Side-chain changes in a minibinder for a STAS/SEC14 domain-containing protein

The target, a STAS/SEC14 domain-containing protein from Cytophagales: MKLCFENAAGRLLEDPLGFMQVNWAMQPRTLADVKALFTQMALSLQQRRWGRILVDQSQMPPFSQEEQRWIAEQWLPAAVQSSGYRYGAVVVSQDVFTRLATAYITTHVQGLPLTYRSFETETEARAWLTKQPV

The starting binder, 67 residues long: NNPNGKLTPAERAQVRYQLAEFQEALAELQQKLAAASGGEKKDEARLEASIRVAKKFIAERQELLRQ

The two are predicted to dock like this:
């Protein structure tokens, strides 16, 4: 995998199988860090003409309410409609508050051509994601 | 024809998946609340607010599936 971007919120990598992987960090981060990481995800999908993201949230603290709203209302619709995002595989946190915050975001994808699935392990998430259309 | 409000089979499957995720989260939150045996009020309030959110999302998904 090739590292494309990194900040306090996490690391963005390109996988040789033609998808992006984002590994969210456990450390404190700012709203600007979260926005920058998401922005780079969408830009990378658009530039590579890829549609798949493996999202590792296993160590991530919950998105704040401000982060949830921006992701759900601004980033996600734009990523699907303008950057070609189609399939998301999420490695879940053991923290129920983190899972609930992420689930709030996914309630905003109704009617968009995006398929989401959650997994307890990266191995399961990768196996599912690599079977989705490129 | 279902241009307004009916789910495609793929959309129904996604909604069922989301419903199961919210139900699992609700069960965990309820267990945490029961285990909060007179602990900090701030923790109980957070758990109760989160339970209300999870129940709302479950009800919305159940209504979508009834259509």
């Amino acid at each position: 995998m090739k590292l494309c971007f990194e900040n306090a919120a996490g690391r963005l990598l390109e996988d040789p199988l033609g998808f992006m992987q984002v590994n969210w960090a456990m450390q404190p981060r700012t709203l600007a860090d979260v926005k920058a990481l998401f922005t780079q995800m969408a830009l990378s999908l658009q530039q590579r003409r890829w549609g798949r993201i493996l999202v590792d949230q296993s160590q991530m603290p919950p998105f704040s309410q401000e982060e949830q709203r921006w992701i759900a209302e601004q980033w996600l619709p734009a990523a699907v409609q303008s950057s070609g995002y189609r399939y998301g595989a999420v490695v879940v946190s053991q923290d129920v508050f983190t899972r609930l915050a992420t689930a709030y975001i996914t309630t905003h994808v109704q009617g968009l051509p995006l398929t989401y699935r959650s997994f307890e392990t990266e191995t399961e998430a990768r196996a599912w994601l690599t079977k989705q259309p490129v | 024809n279902n241009p307004n409000g009916k789910l495609t089979p793929a959309e129904r499957a996604q909604v069922r998946y989301q419903l199961a995720e919210f139900q699992e989260a609700l069960a965990e939150l309820q267990q945490k609340l029961a285990a909060a045996s007179g602990g900090e009020k701030k923790d109980e309030a957070r758990l109760e607010a989160s339970i209300r959110v999870a129940k709302k999302f479950i009800a919305e998904r159940q209504e979508l599936l009834r259509q």

The site comprised a largely hydrophobic helical face of the target (V96, F97, R99, L100, A103, Y104, T106 and T107), a loop bearing Q110 and G111, and a strand from T115 to S118. The binder's first helix touched both the strand and the helical face, and its second helix lay against target F97, L100, Y104 and T107. Nothing was assayed; all structures and effects on binding were computed.

1. The Q14->F, Y17->F, R46->A mutant, set against the starting design, was predicted to be a far weaker binder. In the first helix, Q14 and Y17 had hydrogen-bonded to the backbone of target Y116 and S118, respectively, while R46 in the second helix had rested on target F97. Phenylalanine side chains cannot make those bonds, and alanine has little reach. Any of these losses might have mattered, but the mutant could not be reliably placed on the target.

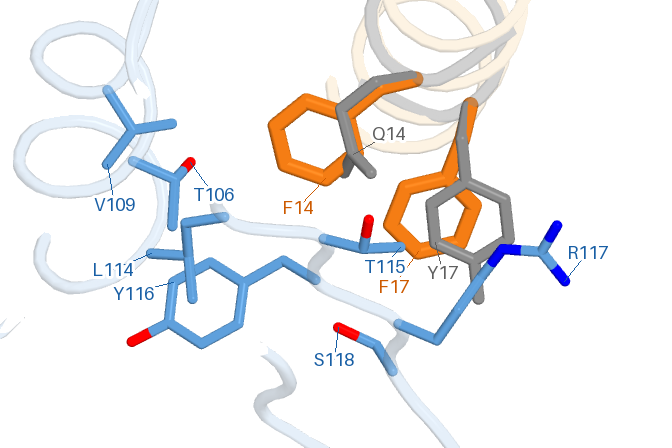
Q14->F and Y17->F on the earlier design's pose near target T115, Y116, R117 and S118, with old side chains gray, new ones orange and target residues blue. In every panel, a dashed line is a polar contact in that particular model; the discussion ignores those that don't recur across predictions.

2. Mutant E11->V, L29->F, F57->Y was classed as sharply lowering predicted affinity, and its binding mode was uncertain. Binder E11 had only grazed target G111, whereas L29 had packed against target V96 and F57 against target Y104 and T107. Extra bulk at either hydrophobic contact may have spoiled the fit.

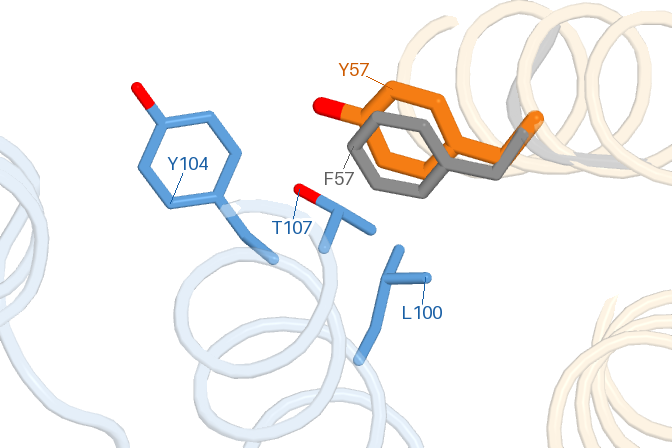
F57->Y on the earlier design's pose, beside target L100, Y104 and T107.

3. The computed effect of E28->P, L29->G and F57->Y on target engagement was a large reduction. No dependable complex emerged. Binder E28 had formed a salt bridge with target R99 and, like L29, touched target V96. Proline and glycine removed those side chains, and because both disfavor helices, they may also have disrupted the first helix. The tyrosine's share could not be separated.

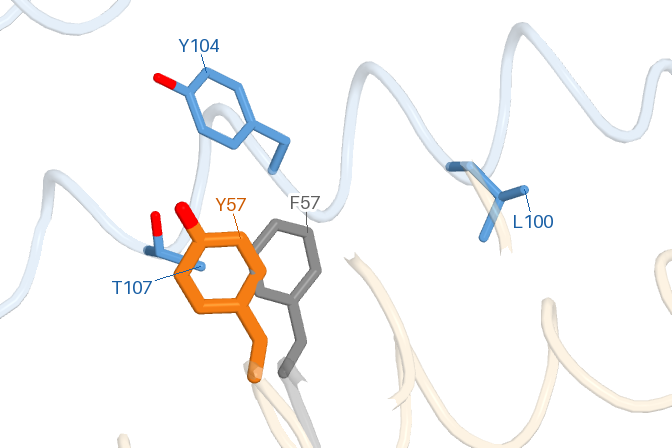
F57->Y with target L100, Y104 and T107.

4. The L64->Y mutant was predicted to bind about as well as the best design so far, still the starting sequence. Near the end of the second helix, leucine had only brushed target Q110, and the larger tyrosine packed against it. The fuller loop contact brought no evident benefit, and the mutation was not kept.

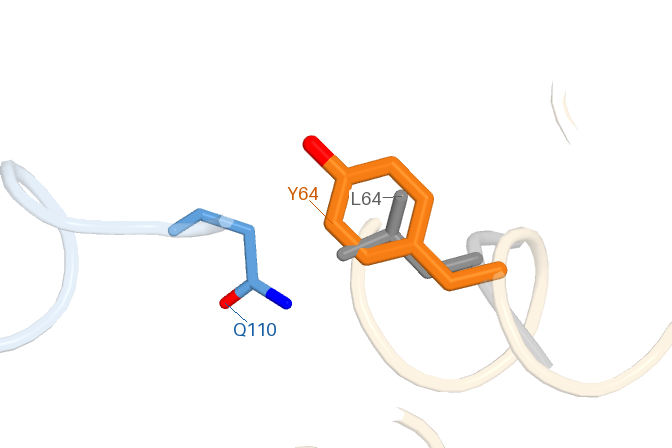
L64->Y beside target Q110.

5. Mutant L64->I was classed as preserving predicted affinity and was not carried forward. Isoleucine, like leucine, scarcely reached target Q110, although binder R61 now settled against target T107. Together with the tyrosine result, this suggested that position 64 tolerated side chains of different shapes.

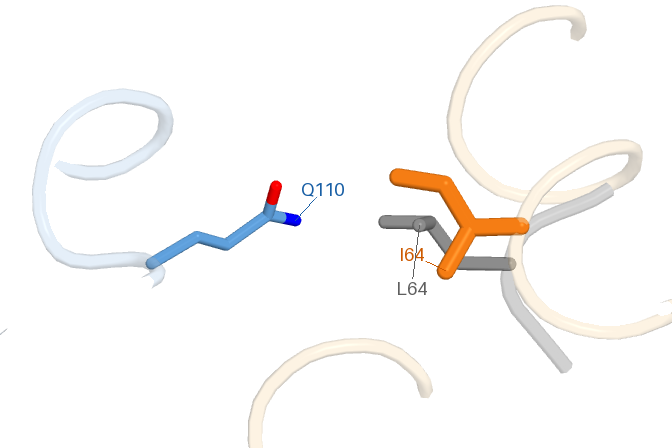
L64->I beside target Q110.

6. With Y17->M, modelled target engagement was comparable to that of the best design so far. Methionine kept the packing against target R117 but lost the hydrogen bond to the backbone of target S118. Elsewhere, binder R61 gained contact with target T107, and binder Q14 stopped packing against target Y116. The tyrosine's bond thus seemed dispensable or compensated, but methionine offered no advantage and was not kept.

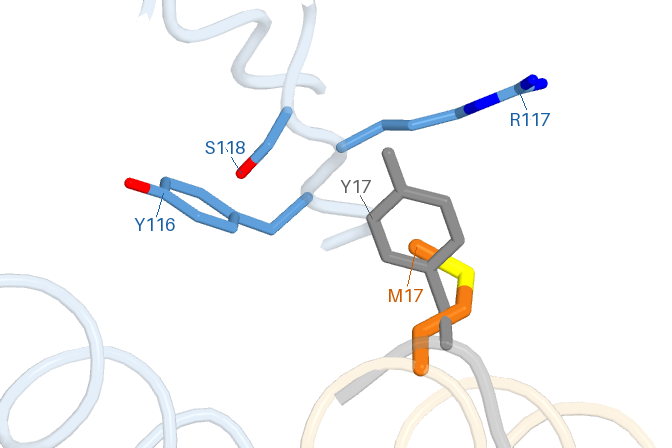
Y17->M beside target Y116, R117 and S118.

7. The E21->I mutant, set against the best design so far, was predicted to be a weaker binder. From the middle of the first helix, glutamate had hydrogen-bonded to target S118, whereas isoleucine only skimmed target A103 and S118. A useful polar contact had apparently been exchanged for too little hydrophobic packing.

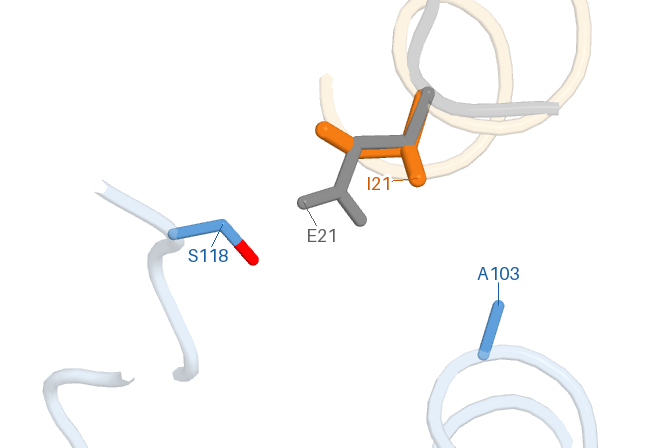
E21->I with target A103 and S118.

8. Mutant Y17->L, L29->A, F57->N, R61->H was predicted to lower affinity greatly, and its position on the target was unresolved. Smaller side chains replaced those that had packed against target R117, V96, Y104 and T107. Stripping so much nonpolar surface was a plausible cause, although no single mutation could be blamed. Binder R61 had made only marginal contact with target T107.

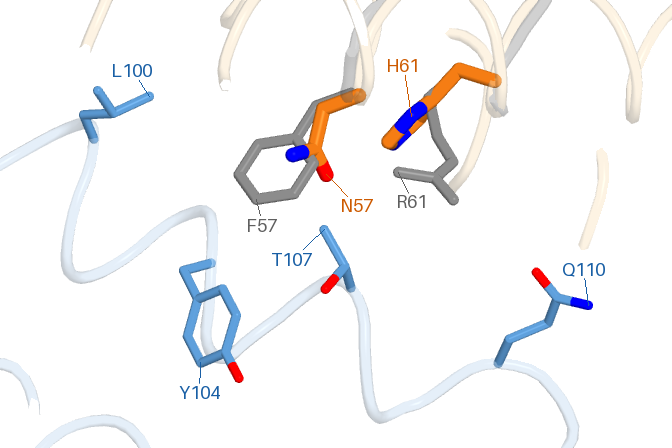
F57->N and R61->H on the earlier design's pose, near target L100, Y104, T107 and Q110.

9. The computed effect of Y17->F, R46->Y and V53->Q was reduced target engagement. Binder F17 still lay against target R117 but lacked the bond to target S118, and binder Y46 kept contact with target F97. In the second helix, V53 had packed against target L100, which the polar glutamine hardly touched. Binder F22 also lost its packing against target L100 and T107, and binder E24 came near the like-charged target E120. Looser packing and repulsion may both have contributed.

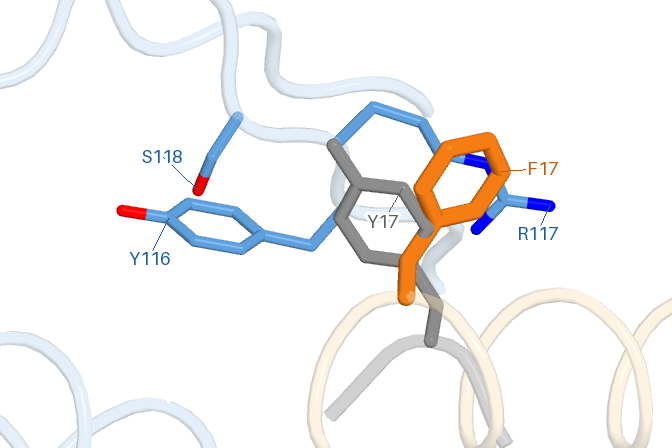
Y17->F beside target Y116, R117 and S118.

10. The L29->Y, R46->V, F57->I mutant was predicted to bind far more weakly than the best design so far, and gave no trustworthy complex. Tyrosine may have crowded target V96, where leucine had fitted. The shorter, beta-branched valine and isoleucine may have failed to reproduce the second helix's contacts with target F97, Y104 and T107.

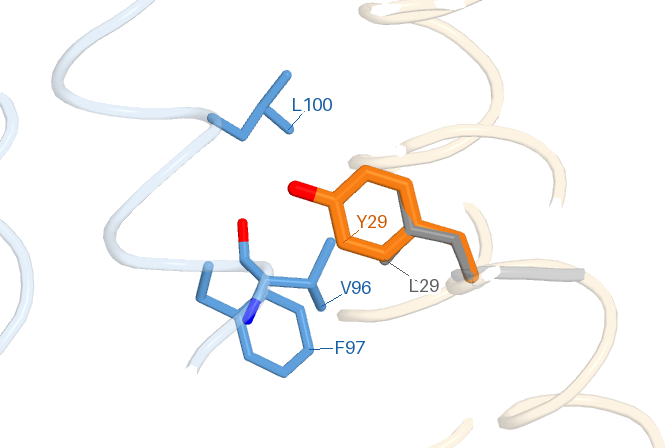
L29->Y on the earlier design's pose, near target V96, F97 and L100.

11. Mutant E28->L, L47->G, R61->E was classed as severely lowering predicted affinity. Leucine could not keep the salt bridge to target R99, glycine removed a side chain that had rested on target F97, and glutamate reversed a charge near target T107. With no reliable bound structure, these remained only candidate explanations.

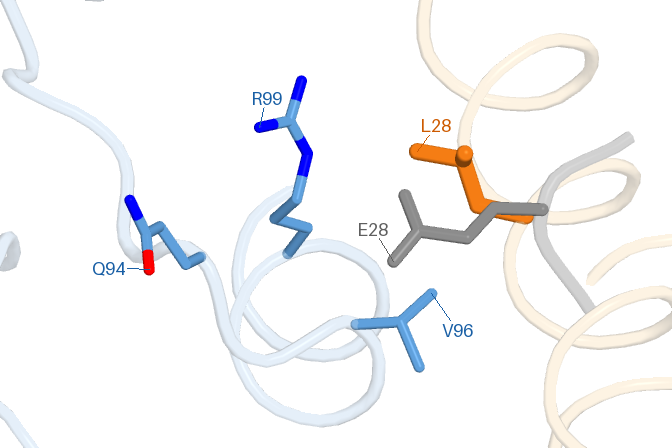
E28->L with target Q94, V96 and R99.

12. With Y17->L, F22->W, L29->G and F57->Y, modelled engagement fell far below that of the best design so far, and the binder's placement was uncertain. Binder F22 had sat centrally against target L100, A103 and T107, where tryptophan may have been too large. Glycine also removed the side chain facing target V96, and leucine could not bond to target S118 as tyrosine had.

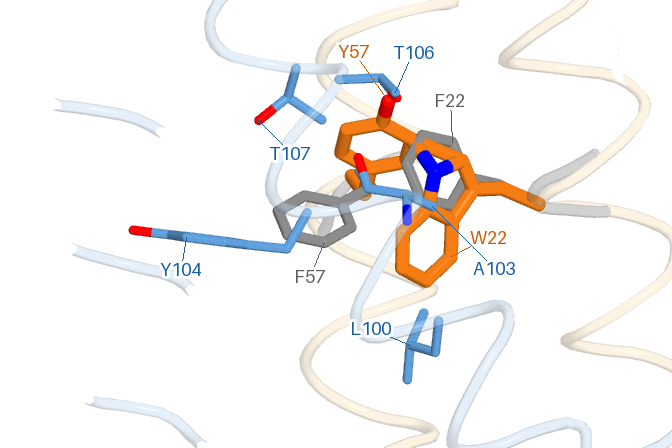
F22->W and F57->Y on the earlier design's pose, near target L100, A103, Y104 and T107.

13. The F57->M mutant, set against the best design so far, was predicted to be a far stronger binder. Phenylalanine had packed against target Y104 and T107, and methionine retained the Y104 contact. Meanwhile, binder F22 gained contact with target Y104, and binder R61 with target T107. The R61 contact had also appeared in neutral mutants, so it was unlikely to explain the gain alone. More plausibly, replacing a rigid ring with a flexible hydrophobic chain let both binder helices close around target Y104. This mutant became the best design so far.

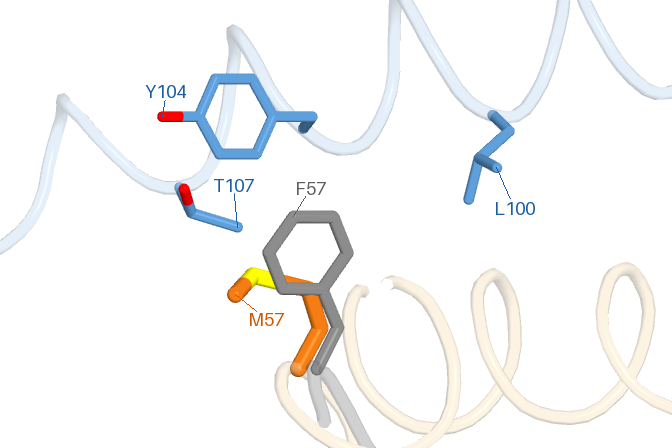
F57->M with target L100, Y104 and T107.

14. Mutant Y17->L, A25->I, E44->R, built on the M57 design, was classed as enhancing predicted affinity. In the first helix, A25 had hardly reached target V96, whereas isoleucine packed against target V96, R99 and L100, perhaps filling a gap. Binder L17 kept contact with target R117 but lost the bond to target S118, and position 44 had no persistent contact before or after. Binder E21 gave up its own bond to target S118 and, along with binder E24, formed a salt bridge with target R99. Binder Q14 lost its packing against target Y116 and a hydrogen bond to target R117. The individual contributions were not isolated, and all three mutations were carried forward.

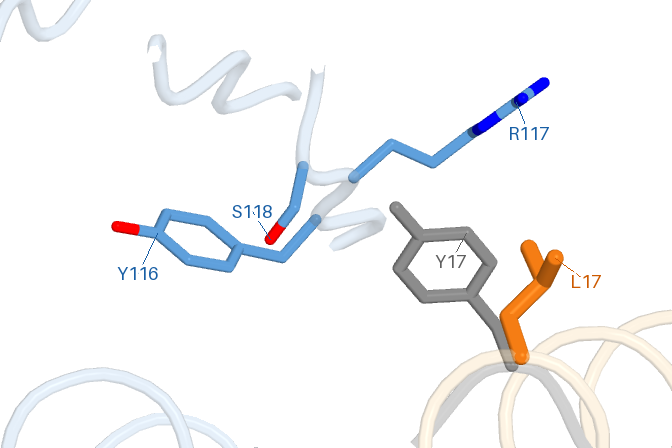
Y17->L beside target Y116, R117 and S118.

15. With R16->Q, computed target engagement was comparable to that of the best design so far. Neither side chain at this first-helix position made lasting contact with the target, which probably explained why removing the charge mattered little. R16 was retained.

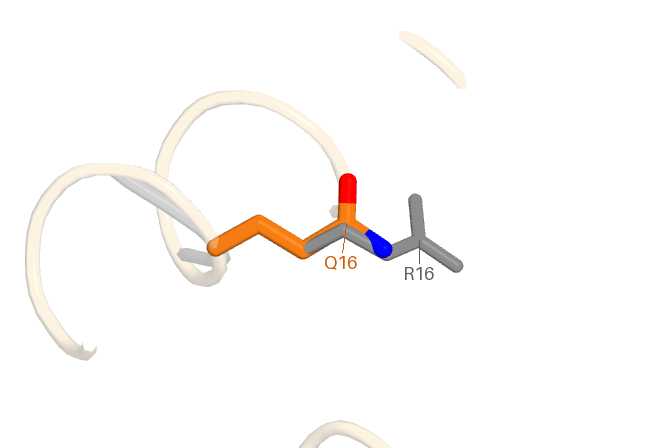
R16->Q, with no target residue near enough to be drawn.

16. The E21->D, R46->Y, A54->R mutant was predicted to bind far more weakly than the best design so far, and could not be placed with confidence. The shorter aspartate may have fallen short of target R99. In the second helix, A54 had lain just within reach of target L100, a hydrophobic neighbor likely to suit a long, charged arginine poorly. Binder Y46 had kept contact with target F97 in mutant 9, but its effect here was unknown.

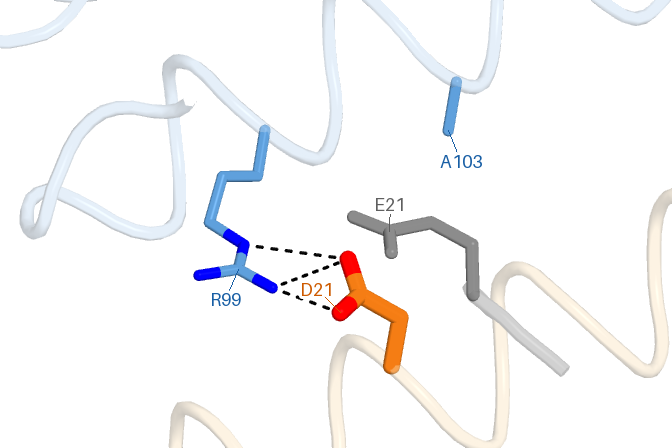
E21->D with target R99 and A103.

17. Mutant E11->V, A13->E, L17->Y, D43->Y was classed as enhancing predicted affinity. Binder E11 had merely brushed target Q110, whereas valine packed against target G111. Positions 13 and 43 joined the interface, E13 through a salt bridge with target R117 and Y43 by packing against the aromatic target F97. The restored Y17 lay against target Y116 and R117 and regained its bond to the backbone of target S118. Binder Q14 added packing against target T115 and Y116 and a hydrogen bond to target R117. These gains apparently outweighed the loss of binder Q18's bond to the backbone of target T106, and of the salt bridges from binder E21 and E24 to target R99. All four mutations were carried forward, with none separately credited.

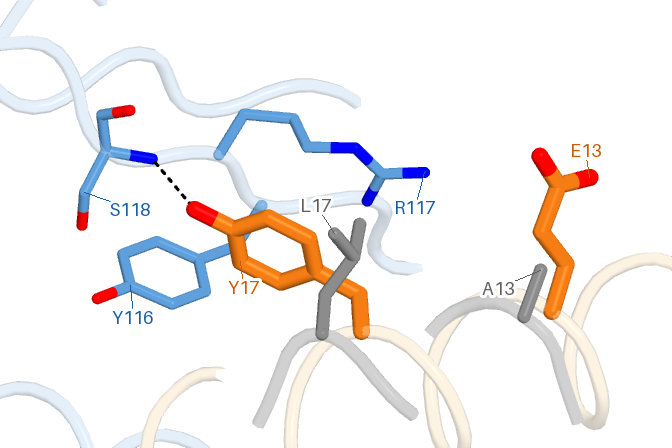
L17->Y and A13->E beside target Y116, R117 and S118.

18. With Q14->E, modelled engagement was comparable to that of the best design so far. Glutamate kept the bond to the backbone of target Y116 and replaced the hydrogen bond to target R117 with a salt bridge, but no longer packed against target T115 and Y116. Binder Q18 also lost a hydrogen bond to target T106, and binder L64 its packing against target Q110. Gains and losses seemed to cancel, and Q14 was retained.

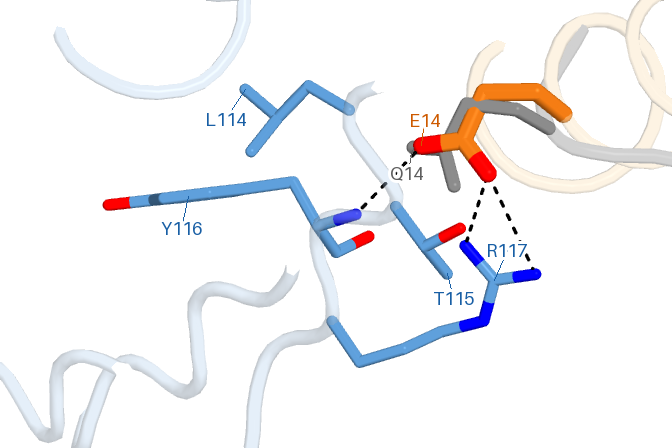
Q14->E with target L114, T115, Y116 and R117.

The best design overall was mutant 17, which was predicted to bind far more strongly than the start and had a confidently modelled interface. It carried E11->V, A13->E, A25->I, D43->Y, E44->R and F57->M.

Its sequence: NNPNGKLTPAVREQVRYQLAEFQEILAELQQKLAAASGGEKKYRARLEASIRVAKKMIAERQELLRQ

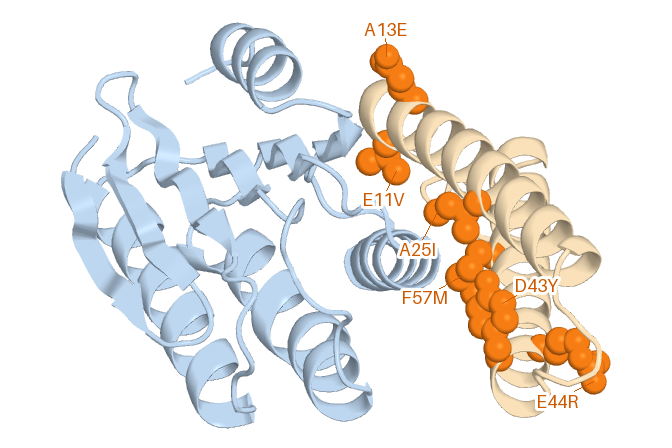
The whole final complex, with the target pale blue, the binder pale orange and side chains that differ from the start as orange spheres.

The predictions favored a closely fitted hydrophobic center, with binder F22, I25, V53 and M57 covering target L100, A103, Y104 and T107. Flexible methionine in place of phenylalanine at position 57 was the only gain traced to a single mutation. Beside this center, binder L29, Y43, R46 and L47 supplied aliphatic or aromatic surface for target V96 and F97.

Along the target strand, the predictions favored hydrogen-bonding side chains: glutamine or glutamate at binder position 14, glutamate at 21 and tyrosine at 17, although methionine served about as well there. Acidic binder E13 and E28 complemented target R117 and R99, while binder positions 16 and 64 tolerated the changes tried.

The predictions disfavored isoleucine at binder position 21. On the less certain evidence of combined mutations, they also argued against proline or glycine in the binder's contacting helices, aromatic or very small residues at 29, tryptophan at 22, and polar or charged side chains at 53, 54 and 57.